Biochemist: What is the target, and where does the binder sit?

Structural biologist: It is a nucleotidyltransferase domain-containing protein from Rhodococcus, possibly just one domain of it. The site spans helices, strands and loops. Every structure and outcome here is computed, not measured, with effects judged by how a structure prediction model rates the interface.

Biochemist: The binder is a nanobody, and numbering runs sequentially along each chain rather than by an antibody scheme.

The target sequence is: MTGDPEIEHHSGKPRTADTDRLLAVLAAHRSGLRDLAHTYCARDIHVFGSVARGDAGPRSDIDLLASFNGPDYEQLMAMLGFAEQLTELLGVAVDVIARELSVDFVPGPTIALEM

The starting nanobody is: ELQLVESGGGLVQAGGSLTVSCAASGRIYNIFLMAWSRQAPGKERELVAGINNYGNTDYADTVKGRFTISRDNAKNTLYLQMNSLKPEDTAMYYCAAVDRNPELGNRFRGYWGQGTQVTVSG

Structure prediction before any mutation:
């Protein structure tokens, strides 16, 4: 292990090249991602799905789990707006799930995004 | 993929009524939350009303008492009954939905429709 508790997920296999590419896309746009998170009041942002598992392929989305403010429909609008703007920013499809709307969703491994 | 298509928009006189609808089609698993939003020219998109799969509703203050959201789960169709329309209600009306896929660990996705125009004159 490299000392990062989330790096070597379920199989101990190296991350795929597409996983590394998508993580690099996130790293390259950190300031834009931070600005958009502020705009949408998105907090506690974690990567999940294939990128977090380390098995992303050529057509994989970036999947994010985040918390938002307000009642359910406000969270829905923020979640959708954030995903749209992130897709434009990153040039890859981004899906965002509002944590509080998805209480019974089990995301599997996650990677916290330090903002 | 799930598709949302709004319809029923049009021109209506102030004080009048109009119903817009949103039909969901394509691959649908479990749409647990649907909402209407609107965007007037030169203004930001604003929330109008939401409804969950238990029938619990919420409304923006600007439309309470005048608008009613409902859904027909058998048809996967969302409705917005708009009464006592005012020129200020003129906007593009957008449907939104969240569909939960149990085959992907209950992961959900959100979708927008393309919108339907409502214009209130007078």
């Amino acid at each position: 292990m490299t000392g990062d508790p989330e790096i070597e997920h379920h199989s101990g296999k190296p991350r795929t090249a597409d996983t590394d590419r998508l993580l690099a896309v996130l790293a390259a746009h950190r300031s834009g991602l931070r600005d958009l998170a502020h705009t949408y009041c998105a907090r506690d942002i974690h990567v999940f799905g294939s990128v977090a598992r380390g098995d992303a392929g050529p057509r994989s989305d970036i999947d994010l789990l985040a918390s938002f403010n307000g009642p359910d429909y406000e969270q829905l609008m923020a979640m959708l707006g954030f995903a749209e703007q992130l897709t434009e920013l990153l040039g890859v499809a981004v899906d965002v799930i509002a944590r509080e709307l998805s209480v019974d969703f089990v995301p599997g491994p996650t990677i916290a995004l330090e903002m | 993929e799930l598709q949302l298509v709004e319809s029923g928009g049009g021109l209506v006189q102030a004080g009048g009524s109009l119903t817009v609808s949103c039909a969901a089609s394509g691959r649908i698993y479990n749409i647990f939350l649907m909402a209407w939003s609107r965007q007037a020219p030169g203004k930001e998109r604003e929330l109008v009303a939401g409804i969950n799969n238990y029938g619990n509703t919420d409304y923006a203050d600007t439309v309470k008492g005048r608008f009613t959201i409902s859904r027909d789960n058998a048809k996967n169709t969302l409705y917005l009954q708009m009464n006592s329309l005012k020129p200020e209600d003129t906007a593009m009306y957008y449907c939104a939905a969240v569909d939960r896929n149990p085959e992907l660990g209950n992961r959900f996705r959100g979708y927008w429709g393309q919108g339907t125009q409502v214009t209130v004159s007078g």

What does Val98Leu do in the binder's CDR3?

Structural biologist: Val98 rests against target Leu76 and Met79. Predicted affinity rises sharply, and this mutant becomes the parent sequence. Leucine also reaches target Leu101, probably filling a hydrophobic hollow more fully. Binder Asn52 and Asn56 gain backbone hydrogen bonds to target Tyr73, although binder Leu33 leaves target Leu76 and binder Trp112 loses its hydrogen bond to target Glu84.

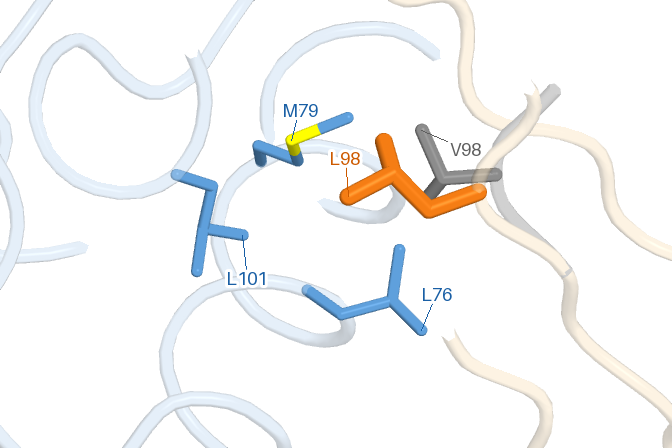
Val98Leu, with the old side chain gray, the new one orange, and target Leu76, Met79 and Leu101 blue. Only one of the repeated predictions is pictured each time, with dashes for its possible hydrogen bonds; only those that persist from model to model count as bonds in the text.

Biochemist: And Arg107His, in the same loop?

Structural biologist: Arg107 forms salt bridges with target Asp63 and Asp95 and lies against target Phe48 and Phe105. The mutant ranks worse, so arginine stays. Histidine holds no lasting contact, presumably being too short and mostly uncharged.

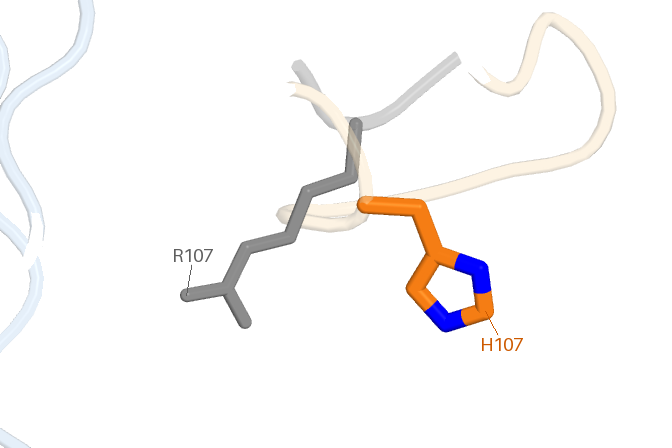
Arg107His, with the old binder laid onto the new pose.

Biochemist: What about Asn56Lys in CDR2?

Structural biologist: Asn56 has a backbone hydrogen bond to target Tyr73. Predicted affinity is essentially unchanged, and the parent sequence stands. Lysine makes the same bond, which plausibly depends little on the side chain.

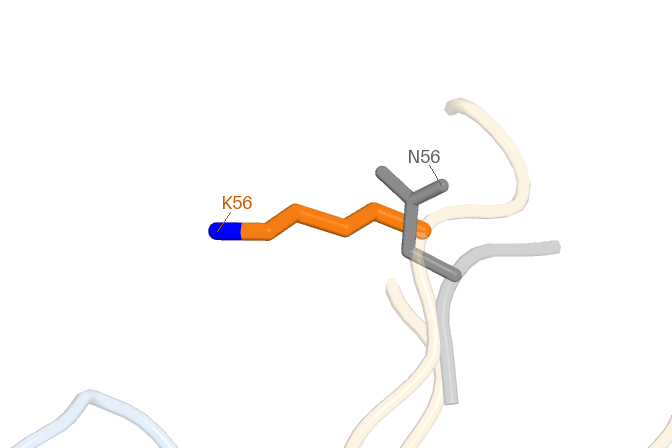
Close-up of Asn56Lys in the binder.

Biochemist: How does Arg109Val fare in CDR3?

Structural biologist: Arg109 pairs with target Asp61 and Asp95. The mutation is computed to be unfavorable and is dropped. Valine finds no stable partner, and the missing salt bridges are the likely cost. Binder Asn52 also loses its bond to target Tyr73, while binder Leu33 regains target Leu76.

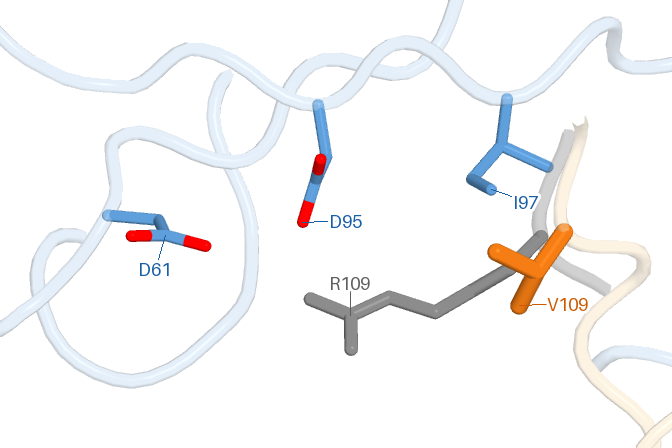
Arg109Val with target Asp61, Asp95 and Ile97.

Biochemist: What happens with Leu33Met in CDR1?

Structural biologist: Leu33 touches target Asp72 and Tyr73. The mutant scores above the parent sequence and replaces it. Methionine keeps those neighbors and adds target Leu76 and Leu101, suggesting that its longer, flexible chain threads into the hydrophobic patch.

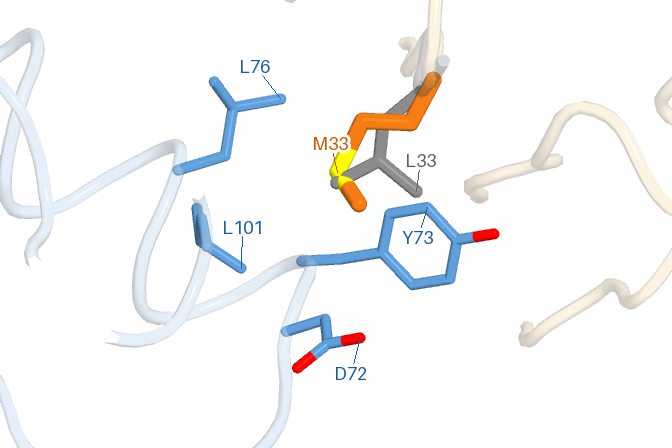
Leu33Met with target Asp72, Tyr73, Leu76 and Leu101.

Biochemist: And Met33Phe at that position?

Structural biologist: Met33 spans target Asp72, Tyr73, Leu76 and Leu101. Predicted affinity falls steeply, so methionine remains. Phenylalanine touches only target Tyr73, perhaps because a rigid ring cannot follow the same path. A salt bridge gained between binder Arg100 and target Asp104 does not compensate.

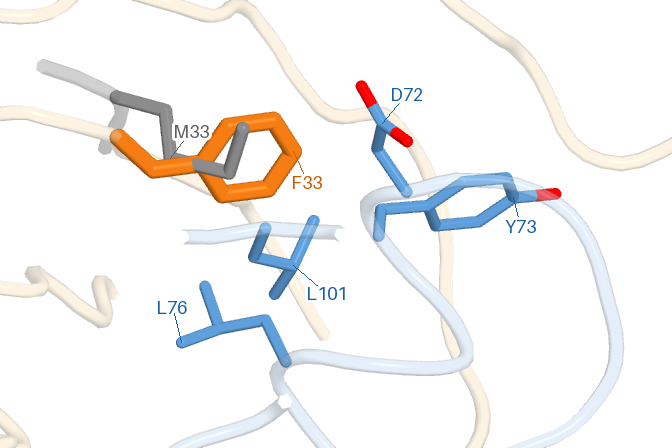
Met33Phe with target Asp72, Tyr73, Leu76 and Leu101.

Biochemist: What does Asn106Val do in CDR3?

Structural biologist: Asn106 only grazes target Asp104 and Phe105. The mutant ranks far worse and is set aside. Valine makes no persistent contact, but that hardly explains so large an effect. Asparagine may support a loop shape that a beta-branched residue disfavors.

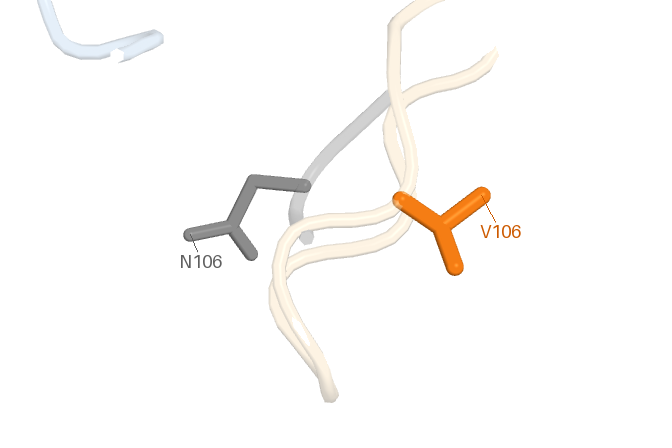
Asn106Val, with the old binder laid onto the new pose.

Biochemist: How about Leu98Phe?

Structural biologist: Binder Leu98 sits among target Leu76, Met79 and Leu101. This mutant is expected to be a much weaker binder, so leucine stays. The ring retains target Leu76 and Met79 but loses Leu101. Binder Ile51, Asn52 and Asn56 lose their backbone bonds to target Tyr73, though binder Trp112 regains its bond to target Glu84. The extra bulk may shift the nanobody on the helix.

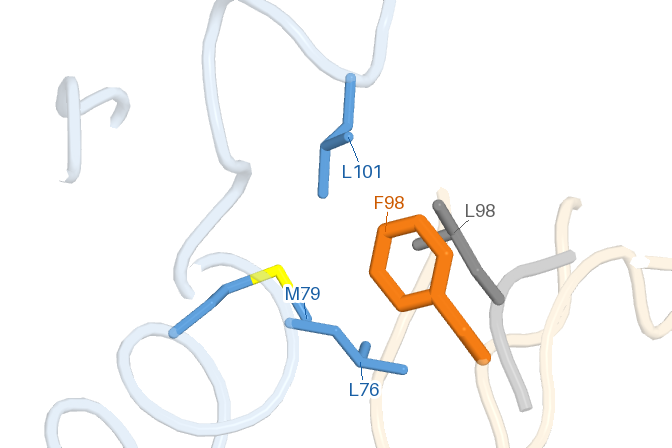
Leu98Phe with target Leu76, Met79 and Leu101.

Biochemist: And Phe108Leu in CDR3?

Structural biologist: In this parent sequence, Phe108 leans on target Ser102. The mutant ranks about the same and is not carried forward. Leucine adds target Ile97 and Leu101, so extra contacts need not mean higher predicted affinity.

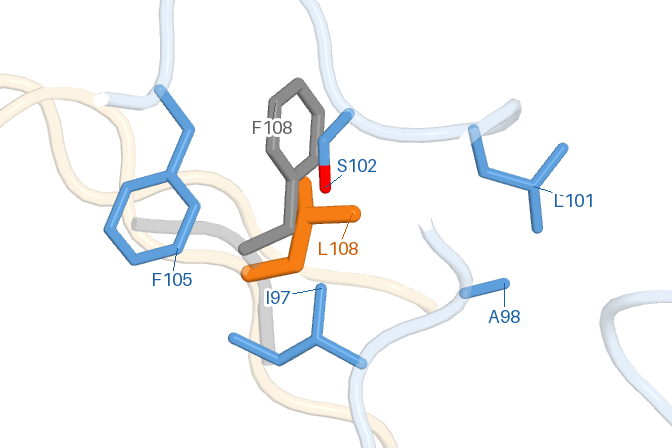
Phe108Leu with target Ile97, Ala98, Leu101, Ser102 and Phe105.

Biochemist: What comes of Gly110Ser, further along that loop?

Structural biologist: Gly110 brushes target Met79 and Leu80. The mutation is computed to be strongly unfavorable, and glycine is retained. Serine presses against target Leu80 and binder Phe108 gains target Leu101, but binder Ile51 loses its bond to target Tyr73. The loop may need glycine's small size or backbone freedom.

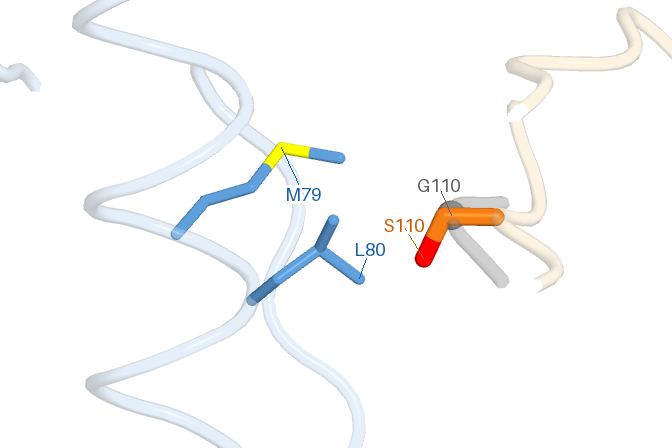
Gly110Ser with target Met79 and Leu80.

Biochemist: What about Ala96Leu with Tyr111Asp, both in CDR3?

Structural biologist: Ala96 lightly touches target Leu76 and Leu80, and binder Tyr111 skims that same Leu80. The mutant scores below the parent sequence, so neither mutation is kept. Leucine nestles against target Leu76, Met77 and Leu80, while aspartate's contact stays marginal. Binder Trp112 gains target Gly81, and binder Asn56 loses its bond to target Tyr73. Crowding or a charge near hydrophobic surface could be responsible, but the effects cannot be separated.

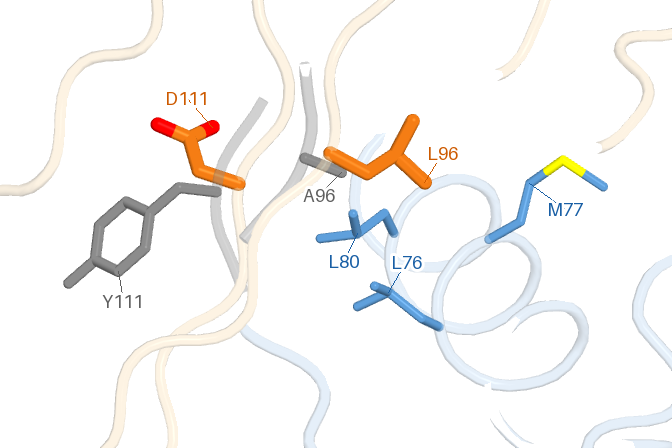
Ala96Leu and Tyr111Asp with target Leu76, Met77 and Leu80.

Biochemist: How does Asn106Ile fare?

Structural biologist: Binder Asn106 still has only glancing contact with target Asp104 and Phe105. Predicted affinity falls a long way, and asparagine stays. Isoleucine does settle against target Asp104, but like valine it is nonpolar and beta-branched, which again suggests a need for polarity or a particular loop shape.

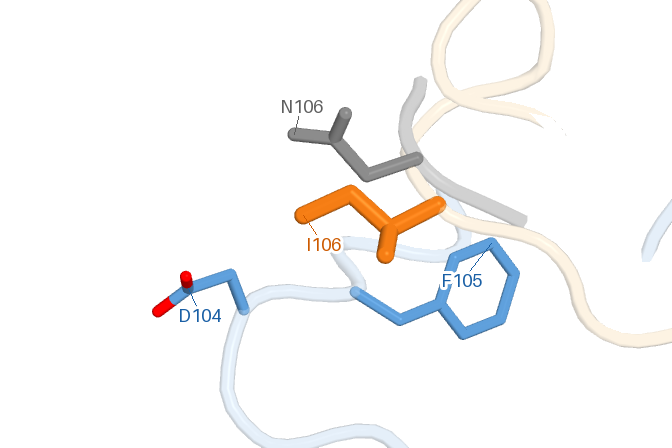
Asn106Ile with target Asp104 and Phe105.

Biochemist: And Phe32Leu in CDR1 together with Phe108Val in CDR3?

Structural biologist: Phe32 has no consistent target contact, while Phe108 touches target Ser102. The mutant ranks better and becomes the parent sequence. Binder Leu32 just reaches target Leu101, binder Val108 contacts target Ile97 and Ser102, and binder Asn106 now rests on target Asp104. Smaller side chains may let the loops settle, though neither mutation can be credited alone.

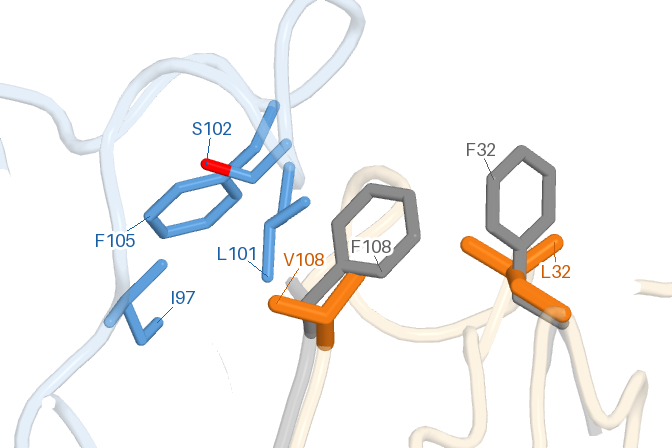
Phe32Leu and Phe108Val with target Ile97, Leu101, Ser102 and Phe105.

Biochemist: What does Leu98Phe do in this background?

Structural biologist: Binder Leu98 still contacts target Leu76, Met79 and Leu101. The mutant scores far below the parent sequence and is discarded. The ring now meets target Leu76, Met77 and Leu80, while binder Leu47, Arg107 and Val108 lose target Glu74, Ile97 and Ser102, respectively. Phenylalanine again seems too large for leucine's space.

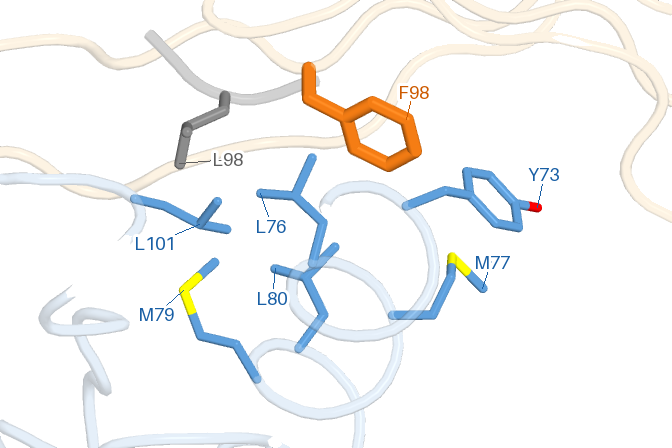
Leu98Phe with target Tyr73, Leu76, Met77, Met79, Leu80 and Leu101.

Biochemist: How about Val108Leu?

Structural biologist: Binder Val108 lies against target Ile97 and Ser102. The mutation is computed to be roughly neutral, so valine remains. Leucine adds target Leu101, while binder Asn106 eases off target Asp104, and these changes may offset each other.

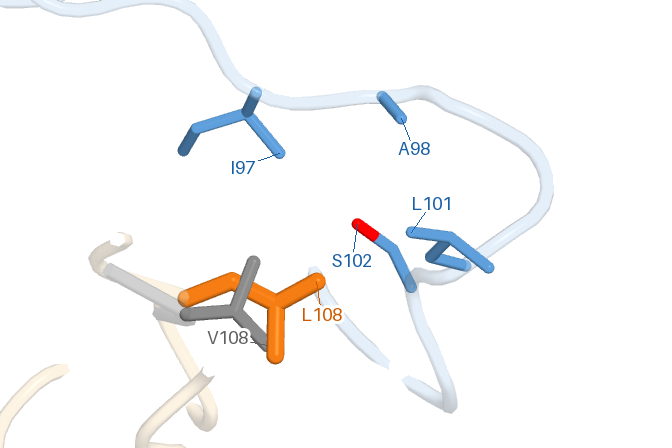
Val108Leu with target Ile97, Ala98, Leu101 and Ser102.

Biochemist: And Ile51Leu in CDR2?

Structural biologist: Ile51 makes a backbone hydrogen bond to target Tyr73. The mutant scores about level with the parent sequence, which is kept. Leucine preserves the bond, as seems reasonable for a similar side chain.

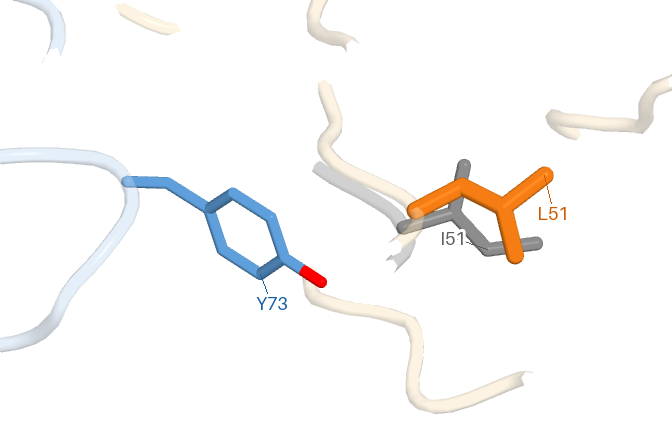
Ile51Leu with target Tyr73.

Biochemist: What happens with Gly50Glu in CDR2 plus Arg107Lys in CDR3?

Structural biologist: Gly50 grazes target Tyr73. Arg107 bridges to target Asp63 and Asp95 and lies along target Phe48, Ile97 and Phe105. The mutant is expected to be a far weaker binder and is not adopted. Lysine keeps those contacts except the bridge to target Asp63. Glutamate presses on target Tyr73, whose backbone bonds with binder Asn52 and Asn56 disappear. Binder Leu47 loses target Glu74, while binder Val108 gains a backbone bond to target Ser102. Crowding at the tyrosine, the lost bridge or both could explain the result.

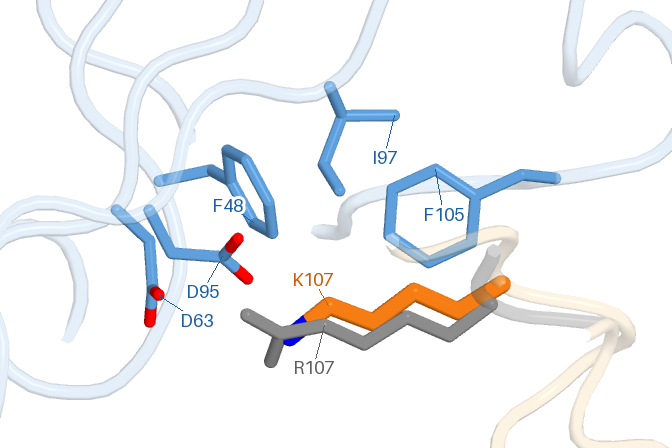
Arg107Lys with target Phe48, Asp63, Asp95, Ile97 and Phe105.

Biochemist: Which design ranks best overall?

Structural biologist: The one carrying Phe32Leu, Leu33Met, Val98Leu and Phe108Val. It ranks far better than the start, and its interface is confidently predicted.

Its sequence is: ELQLVESGGGLVQAGGSLTVSCAASGRIYNILMMAWSRQAPGKERELVAGINNYGNTDYADTVKGRFTISRDNAKNTLYLQMNSLKPEDTAMYYCAALDRNPELGNRVRGYWGQGTQVTVSG

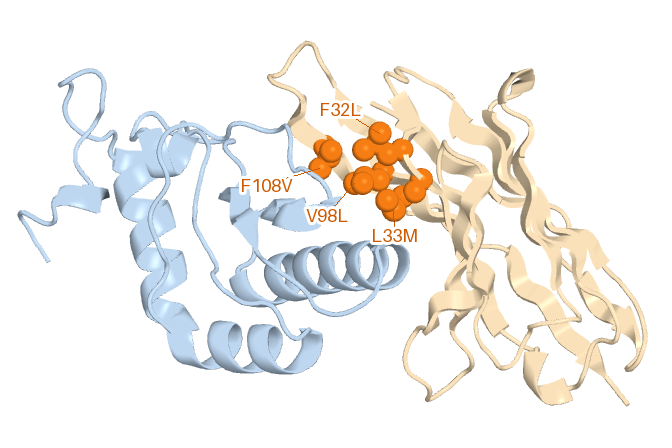
The final complex, with the target pale blue, the binder pale orange and side chains that differ from the start as orange spheres.

Biochemist: So what does this target want from a binder?

Structural biologist: The predictions favor fitted, nonaromatic hydrophobic side chains around target Leu76, Met79 and Leu101: leucine at binder position 98 and methionine at 33. The binder's CDR2 backbone holds target Tyr73, while its framework residues Leu47 and Trp112 cover the same helix, though neither is varied here.

Facing the target's aspartates, they favor arginine at binder positions 107 and 109, although the salt bridges of Arg109 are not among the final design's steady contacts. Binder Arg100 pairs with target Asp104. Binder position 108 accepts several hydrophobic residues, 51 tolerates leucine and 56 tolerates lysine.

In the binder, the predictions disfavor phenylalanine at 33 or 98, valine or isoleucine replacing Asn106, and serine replacing Gly110, so even lightly touching residues can matter. Ala96Leu with Tyr111Asp and Gly50Glu with Arg107Lys are also computed to be unfavorable, but can be judged only as pairs.